# Mutations in a nanobody designed against an antibiotic biosynthesis monooxygenase

The target was an antibiotic biosynthesis monooxygenase from Alphaproteobacteria.

Target sequence: MSKHALFLHHRTKPGARDAVQQVWQKHMQPAIEANEGHEVYVYSFGIGPDTICAFQVYGSAEDANAFLKIPAYLAYELEVAPLLDGPPHVEVLRPQWIKGKSFAQPGPVKL

Starting nanobody, numbered sequentially along the chain: QVQLQESGGGLVQAGSSLRLACAATGSISRILLTGWYRQAPGKQRGMVAIITSSGNTRYADSVKGRFTISRDNAKNTVYLQMNSLKPEDTATYYCHALLDDDDDDDDEAGHYWGQGTQVTVSS

Predicted complex (target, then binder):
Amino acid sequence: MSKHALFLHHRTKPGARDAVQQVWQKHMQPAIEANEGHEVYVYSFGIGPDTICAFQVYGSAEDANAFLKIPAYLAYELEVAPLLDGPPHVEVLRPQWIKGKSFAQPGPVKL
Amino acid sequence: QVQLQESGGGLVQAGSSLRLACAATGSISRILLTGWYRQAPGKQRGMVAIITSSGNTRYADSVKGRFTISRDNAKNTVYLQMNSLKPEDTATYYCHALLDDDDDDDDEAGHYWGQGTQVTVSS
Repeated sequence: MSKHALFLHHRTKPGARDAVQQVWQKHMQPAIEANEGHEVYVYSFGIGPDTICAFQVYGSAEDANAFLKIPAYLAYELEVAPLLDGPPHVEVLRPQWIKGKSFAQPGPVKL
Repeated sequence: QVQLQESGGGLVQAGSSLRLACAATGSISRILLTGWYRQAPGKQRGMVAIITSSGNTRYADSVKGRFTISRDNAKNTVYLQMNSLKPEDTATYYCHALLDDDDDDDDEAGHYWGQGTQVTVSS
């Protein structure tokens, strides 16, 4: 099975990284959680103060393209744009080997 | 391949107007989101105005009420009408588009940029 991965690199305006994360949490996190097409998503701050990276794995290129069309993604792009130094730099990847552990679900957040 | 070409920049005096155009050419799929960014020397590139496929818009606070973004889907062209120009609007203006591309080429992301057009506003 051919997986489709993306590496995204965002540059934020100085001091805006937490605000970018809040916009992402508002729109992207719920959509990613609900999206069966996402197999992996890792949202990371860079070591420097103005960098955010996201590594994503989809089951297929069609799944990746479908995500670009959902209202939450477009709303995220619209709301986040004034906080960024432009749209993300995106690199398309074909995973050759993957190792991962099962991650525990958030147990303390019940009800 | 898809190319974005800006036009309409120039040197004008404060209070003047300019209209920028960005034409998309090549194998054009649907434009999901497009807009204008600007960069002055020594500054980061910043959003000026963006518009989605549904017509929703957003503007930088510094241009709100003076600039208007619009699009002509039949011509794959986005316009920025810039009124009441100020010296602080001086920058290179870049067009950006997010395309709905079903091409199987792994080297293509959905984001495309133009080469930029210079706008210089003298006091």

All structures and binding effects described here came from computation rather than measurement.

## Round 1: L32E

L32E, in CDR1, gave a predicted loss relative to the starting design, which remained the baseline. The nanobody's Leu32 had packed against the target's Leu68, whereas the glutamate variant could not be placed on the target with confidence. A charged carboxylate was probably a poor substitute in a contact between two nonpolar side chains.

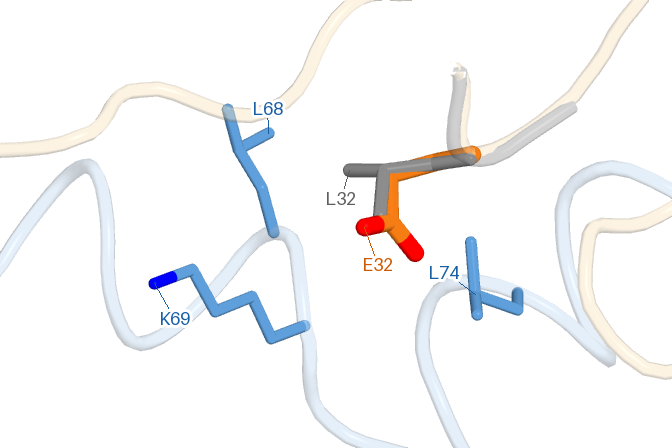
L32E on the earlier design's pose, with the old side chain in gray, the new one in orange and target residues Leu68, Lys69 and Leu74 in blue. Only one of the repeated predictions is pictured each time, with dashes for its possible hydrogen bonds; the text counts only contacts that most of the models share.

## Round 2: D100K

Reversing a CDR3 charge with D100K led to a predicted loss. Asp100 had rested against the target's Lys69 and formed a salt bridge with it. No reliable binding arrangement emerged for the lysine variant, plausibly because it removed that attraction and brought like charges together.

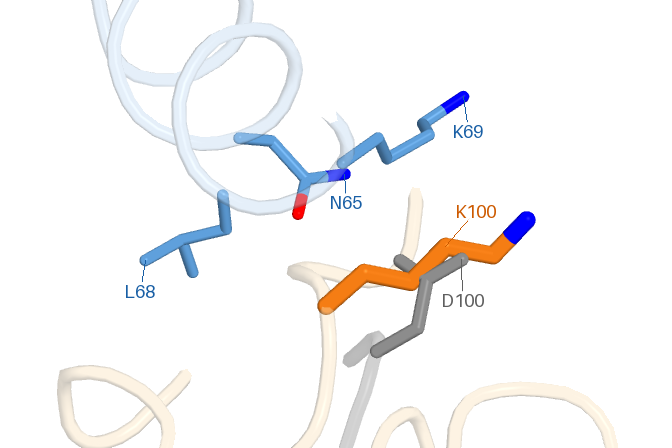
D100K beside target residues Asn65, Leu68 and Lys69.

## Round 3: I50D

A predicted loss followed I50D in CDR2. Ile50 had packed against Leu78 on a target helix, and with aspartate the modelled complex became uncertain. The mutation likely gave up hydrophobic contact while placing a negative charge near the target's acidic Glu77.

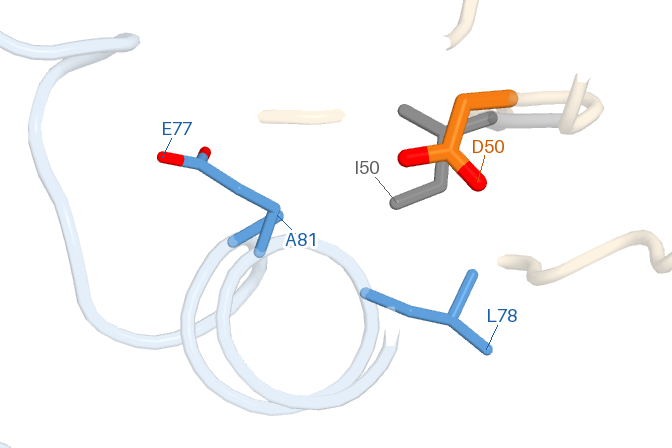
I50D on the earlier design's pose, with target residues Glu77, Leu78 and Ala81.

## Round 4: H96M

H96M, at the base of CDR3, produced a predicted loss. His96 had made no consistent contact with the target, yet the methionine variant lacked a dependable bound position. The contacts did not explain this result.

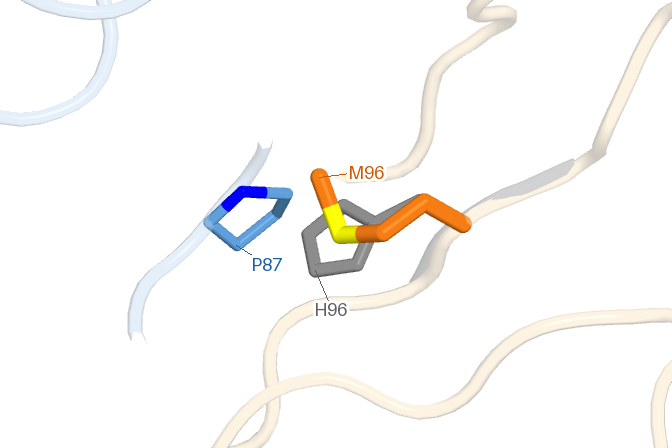
H96M on the earlier design's pose, with target residue Pro87.

## Round 5: A109V

The CDR3 mutation A109V brought a predicted gain and became the baseline. Ala109 had only grazed the target's Val90 and Val92. Val109 sat at a different site, packing against the helical residues Asn65, Leu68 and Lys69 and forming a backbone hydrogen bond to Asn65.

Elsewhere in the loop, Asp107 acquired its own backbone hydrogen bond to Asn65, while Asp100 lost its packing against Lys69. The larger, branched side chain probably helped seat CDR3 against the helix, bringing the main chain within hydrogen-bonding reach.

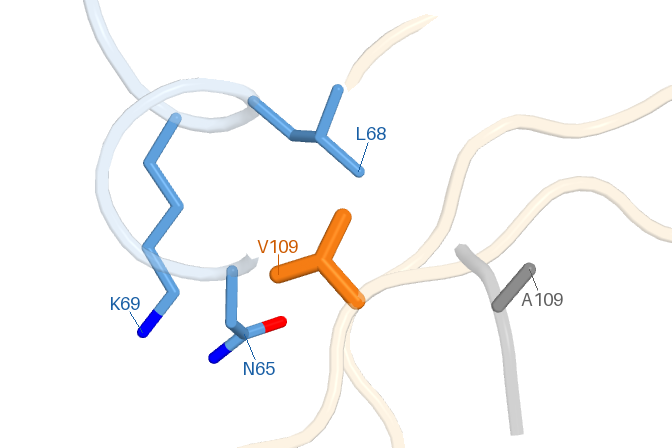
A109V with target residues Asn65, Leu68 and Lys69, the old binder overlaid on the new pose.

## Round 6: D107S

D107S left predicted binding essentially unchanged and was not kept. Ser107 preserved the backbone hydrogen bond to the target's Asn65 but lacked the salt bridge that Asp107 had made with Lys69. That charge pair appeared dispensable, perhaps because Asp100 offered the lysine another acidic partner.

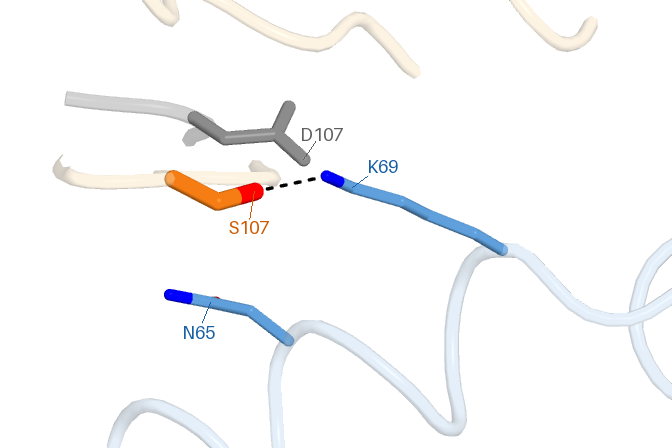
D107S with target residues Asn65 and Lys69.

## Round 7: R58L

In CDR2, R58L resulted in a predicted loss. Arg58 had packed against the target's Leu78, and leucine kept that contact while also reaching Pro82. However, framework residue Arg45 lost both a main-chain hydrogen bond with the target's Gly86 and its packing against Pro87. The added nonpolar contact apparently did not compensate for weaker engagement of that target loop.

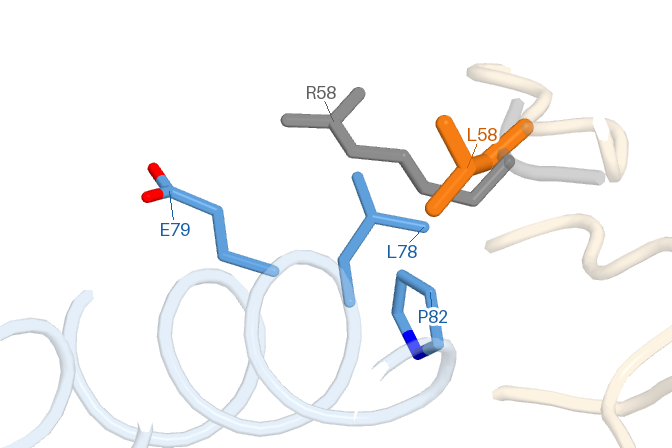
R58L with target residues Leu78, Glu79 and Pro82.

## Round 8: R58N

R58N, at the same position, yielded a predicted gain and joined A109V in the baseline. Asn58 still packed against the target's Leu78 and added a hydrogen bond to its backbone. The short amide side chain seemed well placed for a bond that arginine had not made and leucine's side chain could not supply.

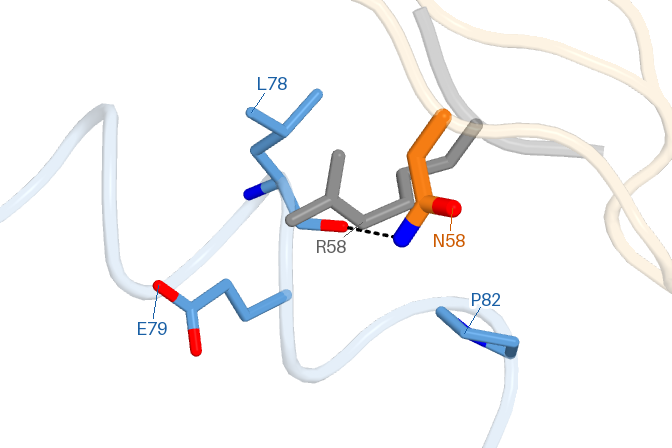
R58N with target residues Leu78, Glu79 and Pro82.

## Round 9: E108V

Predicted binding held about level with E108V, so the baseline retained Glu108. Both glutamate and valine made only glancing contact with the target's Asn65. Although it adjoined Val109 in CDR3, this position seemed too peripheral for either charge or hydrophobicity to matter much.

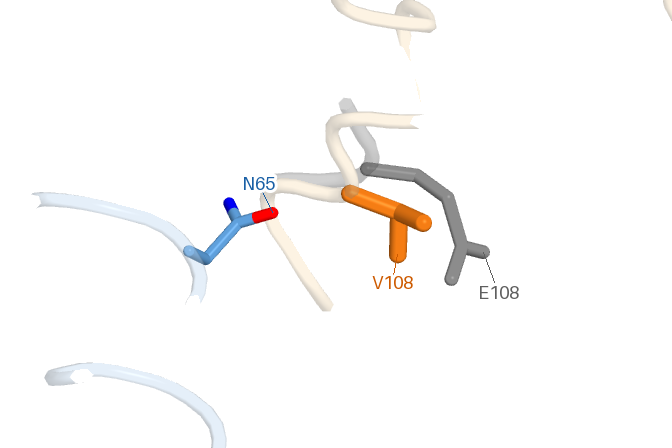
E108V near target residue Asn65.

## Round 10: L32V

L32V caused a large predicted loss. In this baseline, Leu32 packed against the target's Lys69 and Leu74, and the shorter valine reached only Leu74. The nanobody's Val109 also lost contact with Lys69, although its His111 gained packing against the target's Val90. Nonpolar character alone was evidently insufficient, suggesting that leucine's length and shape mattered too.

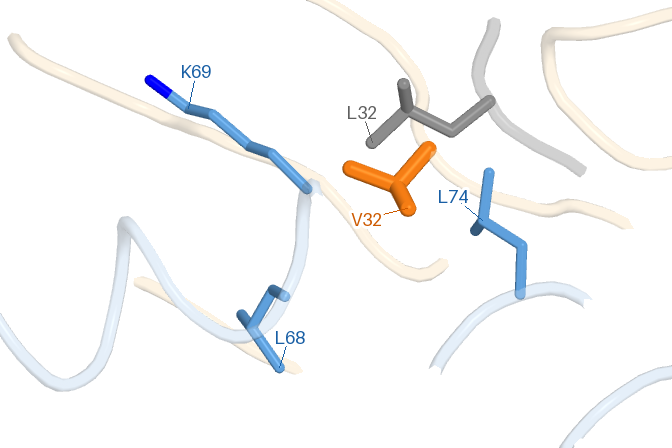
L32V with target residues Leu68, Lys69 and Leu74.

## Round 11: I50E

The predicted loss from I50E was large. Where Ile50 had lain against the target's Leu78, glutamate left the nanobody without a well-defined placement. As with aspartate, the likely problem was a carboxylate facing a nonpolar patch, here flanked by the target's Glu77 and Glu79. The longer acid offered no remedy.

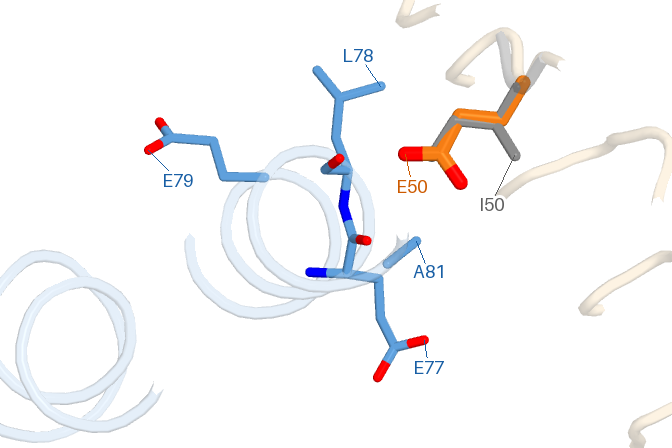
I50E on the earlier design's pose, with target residues Glu77, Leu78, Glu79 and Ala81.

## Round 12: L32S

Introducing L32S produced a large predicted loss. Serine kept contact with the target's Leu74 but not with Lys69. CDR3 also lost the salt bridge from Asp100 to Lys69, the backbone hydrogen bond from Asp107 to Asn65 and the packing of Val109 against Leu68. Together with the glutamate and valine results, this suggested that a full-sized nonpolar residue at position 32 helped support the neighboring CDR3 contacts.

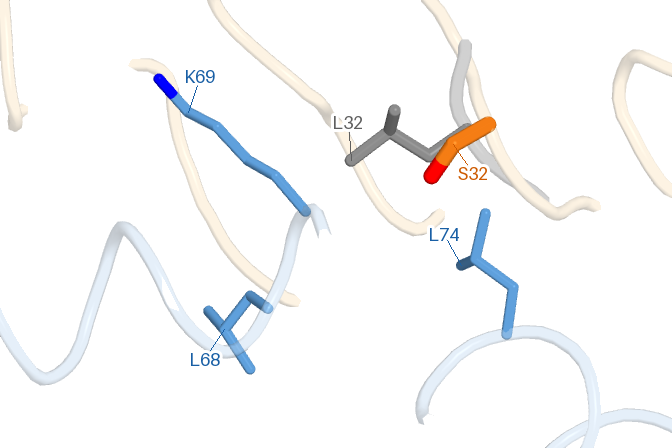
L32S with target residues Leu68, Lys69 and Leu74.

## Round 13: L98W

L98W, in CDR3, came with a large predicted loss. Leu98 had packed against the target's Tyr73, and tryptophan contacted both Tyr73 and Leu68. The contacts alone did not account for the outcome, though the bulky, rigid indole may have fitted poorly in a space suited to leucine.

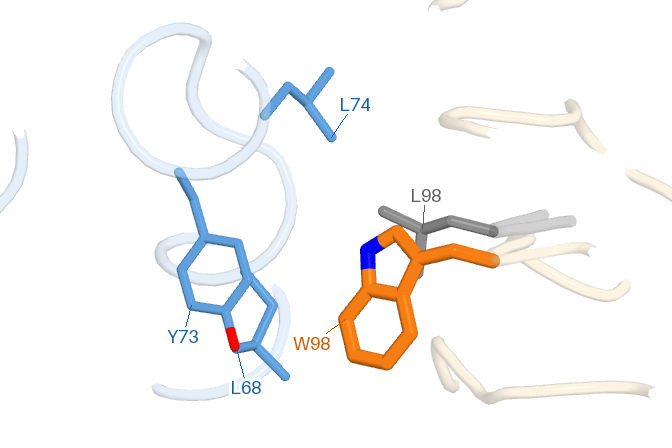
L98W with target residues Leu68, Tyr73 and Leu74.

## Round 14: D100P

With D100P there was a predicted loss. Proline packed against the target's Lys69, as Asp100 did in this baseline, but could not form the salt bridge. Asp107 lost its backbone hydrogen bond to Asn65, and Val109 lost its packing against Leu68 and Lys69. In exchange, the nanobody's Asp101 made a backbone hydrogen bond to Asn65 and its Leu32 touched Leu68.

Both substitutions at position 100 removed the acid, which pointed to the salt bridge as a useful anchor. Proline's constrained backbone may also have reshaped the loop.

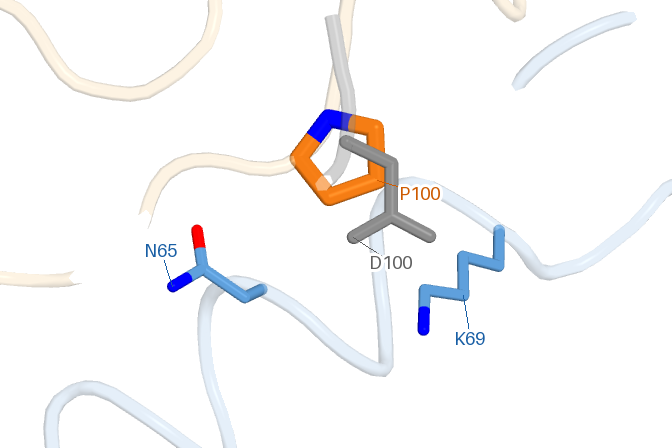
D100P with target residues Asn65 and Lys69, the old binder overlaid on the new pose.

## Round 15: N56Y

N56Y, in CDR2, made no appreciable difference to predicted binding and was not carried forward. Tyrosine, like asparagine, merely brushed the target's Leu78, so its ring probably added little buried surface. New framework contacts appeared without a net benefit: Tyr37 packed against the target's Gly86 and Pro87, and Arg45 hydrogen-bonded to the backbone of the target's Asp85.

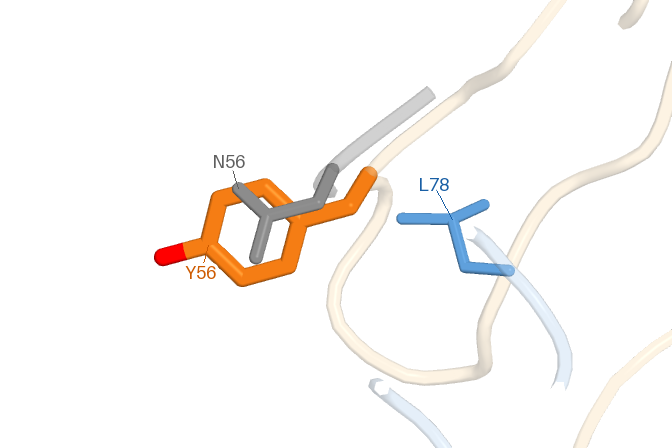
N56Y near target residue Leu78.

## Round 16: T52P

A predicted loss accompanied T52P in CDR2. Threonine and proline both packed against the target's Leu78, leaving no obvious cause among the contacts. Proline lacks a backbone amide hydrogen and restricts the main chain, so it may have strained the local structure.

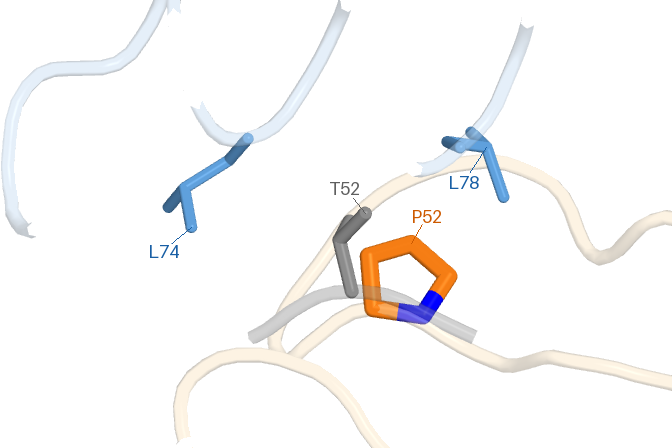
T52P with target residues Leu74 and Leu78.

## Round 17: L33Y

The CDR1 mutation L33Y led to a large predicted loss. Leu33 had packed against the target's Glu77. Tyrosine kept that contact, added a hydrogen bond to Glu77 and reached Leu74. These additions did not explain the loss, but crowding by the ring or the cost of stripping water from polar groups could have outweighed them.

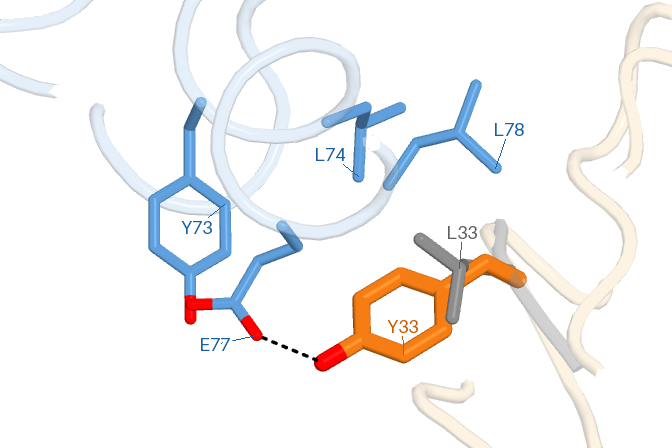
L33Y with target residues Tyr73, Leu74, Glu77 and Leu78.

## Round 18: H111Y

H111Y, in CDR3, delivered a predicted gain and was kept. His111 had made only marginal contact with the target's Tyr73 and Glu77. Tyr111 hydrogen-bonded to Tyr73 and packed against Val90 on a target strand. The nanobody's Tyr37 also gained contact with Pro87, and its Ile50 with Ala81. Tyrosine's longer reach probably let it span helix and strand, providing a polar contact to one and a nonpolar contact to the other.

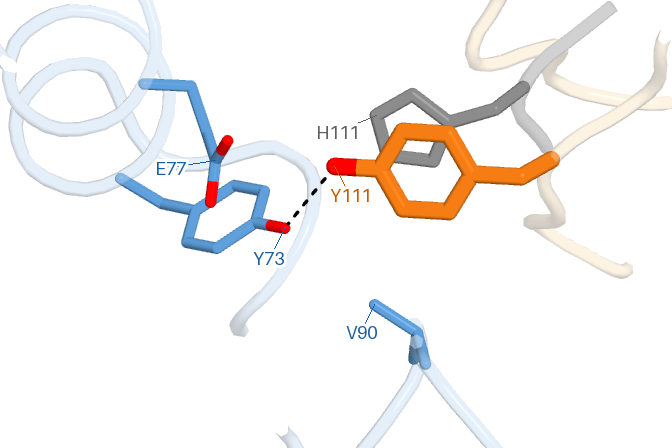
H111Y with target residues Tyr73, Glu77 and Val90.

## The resulting design

The best design combined A109V, R58N and H111Y. It showed a large predicted gain over the starting nanobody, and its interface was modelled with confidence.

Final sequence: QVQLQESGGGLVQAGSSLRLACAATGSISRILLTGWYRQAPGKQRGMVAIITSSGNTNYADSVKGRFTISRDNAKNTVYLQMNSLKPEDTATYYCHALLDDDDDDDDEVGYYWGQGTQVTVSS

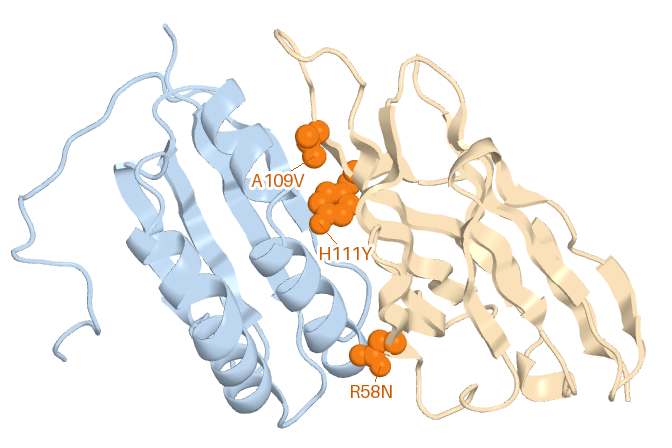
The final complex, with the target in pale blue, the binder in pale orange and the side chains that differ from the start as orange spheres.

## What the predictions favored against this target

The predictions favored compact nonpolar side chains against the target's mostly helical surface. On the nanobody, these were Leu32 against Lys69 and Leu74, Leu33 against Glu77, Ile50 against Leu78 and Ala81, Leu98 against Tyr73, and Val109 against Asn65, Leu68 and Lys69. Thr52 added contact with Leu74 and Leu78. Framework residues Tyr37 and Trp113 covered the target's Pro87 and Met47 covered Ala81 and Pro82, although these positions were not varied.

The favored polar groups had specific partners: an acid at binder position 100 for the target's Lys69, a short amide at 58 for the backbone of Leu78, and a tyrosine at 111 that bonded to Tyr73 while covering Val90. Backbone hydrogen bonds from positions 107 and 109 tied CDR3 to Asn65. Positions 56, 107 and 108 each tolerated the substitution tried.

The predictions disfavored acids at binder positions 32 and 50, smaller residues at 32, lysine at 100, proline at 52 or 100, leucine at 58 and methionine at 96. Large aromatic rings were costly at 33 and 98, even though they added contacts. Extra bulk was favored at 109 and 111, where the original side chains had fallen just short of the target and the replacements brought both packing and a hydrogen bond.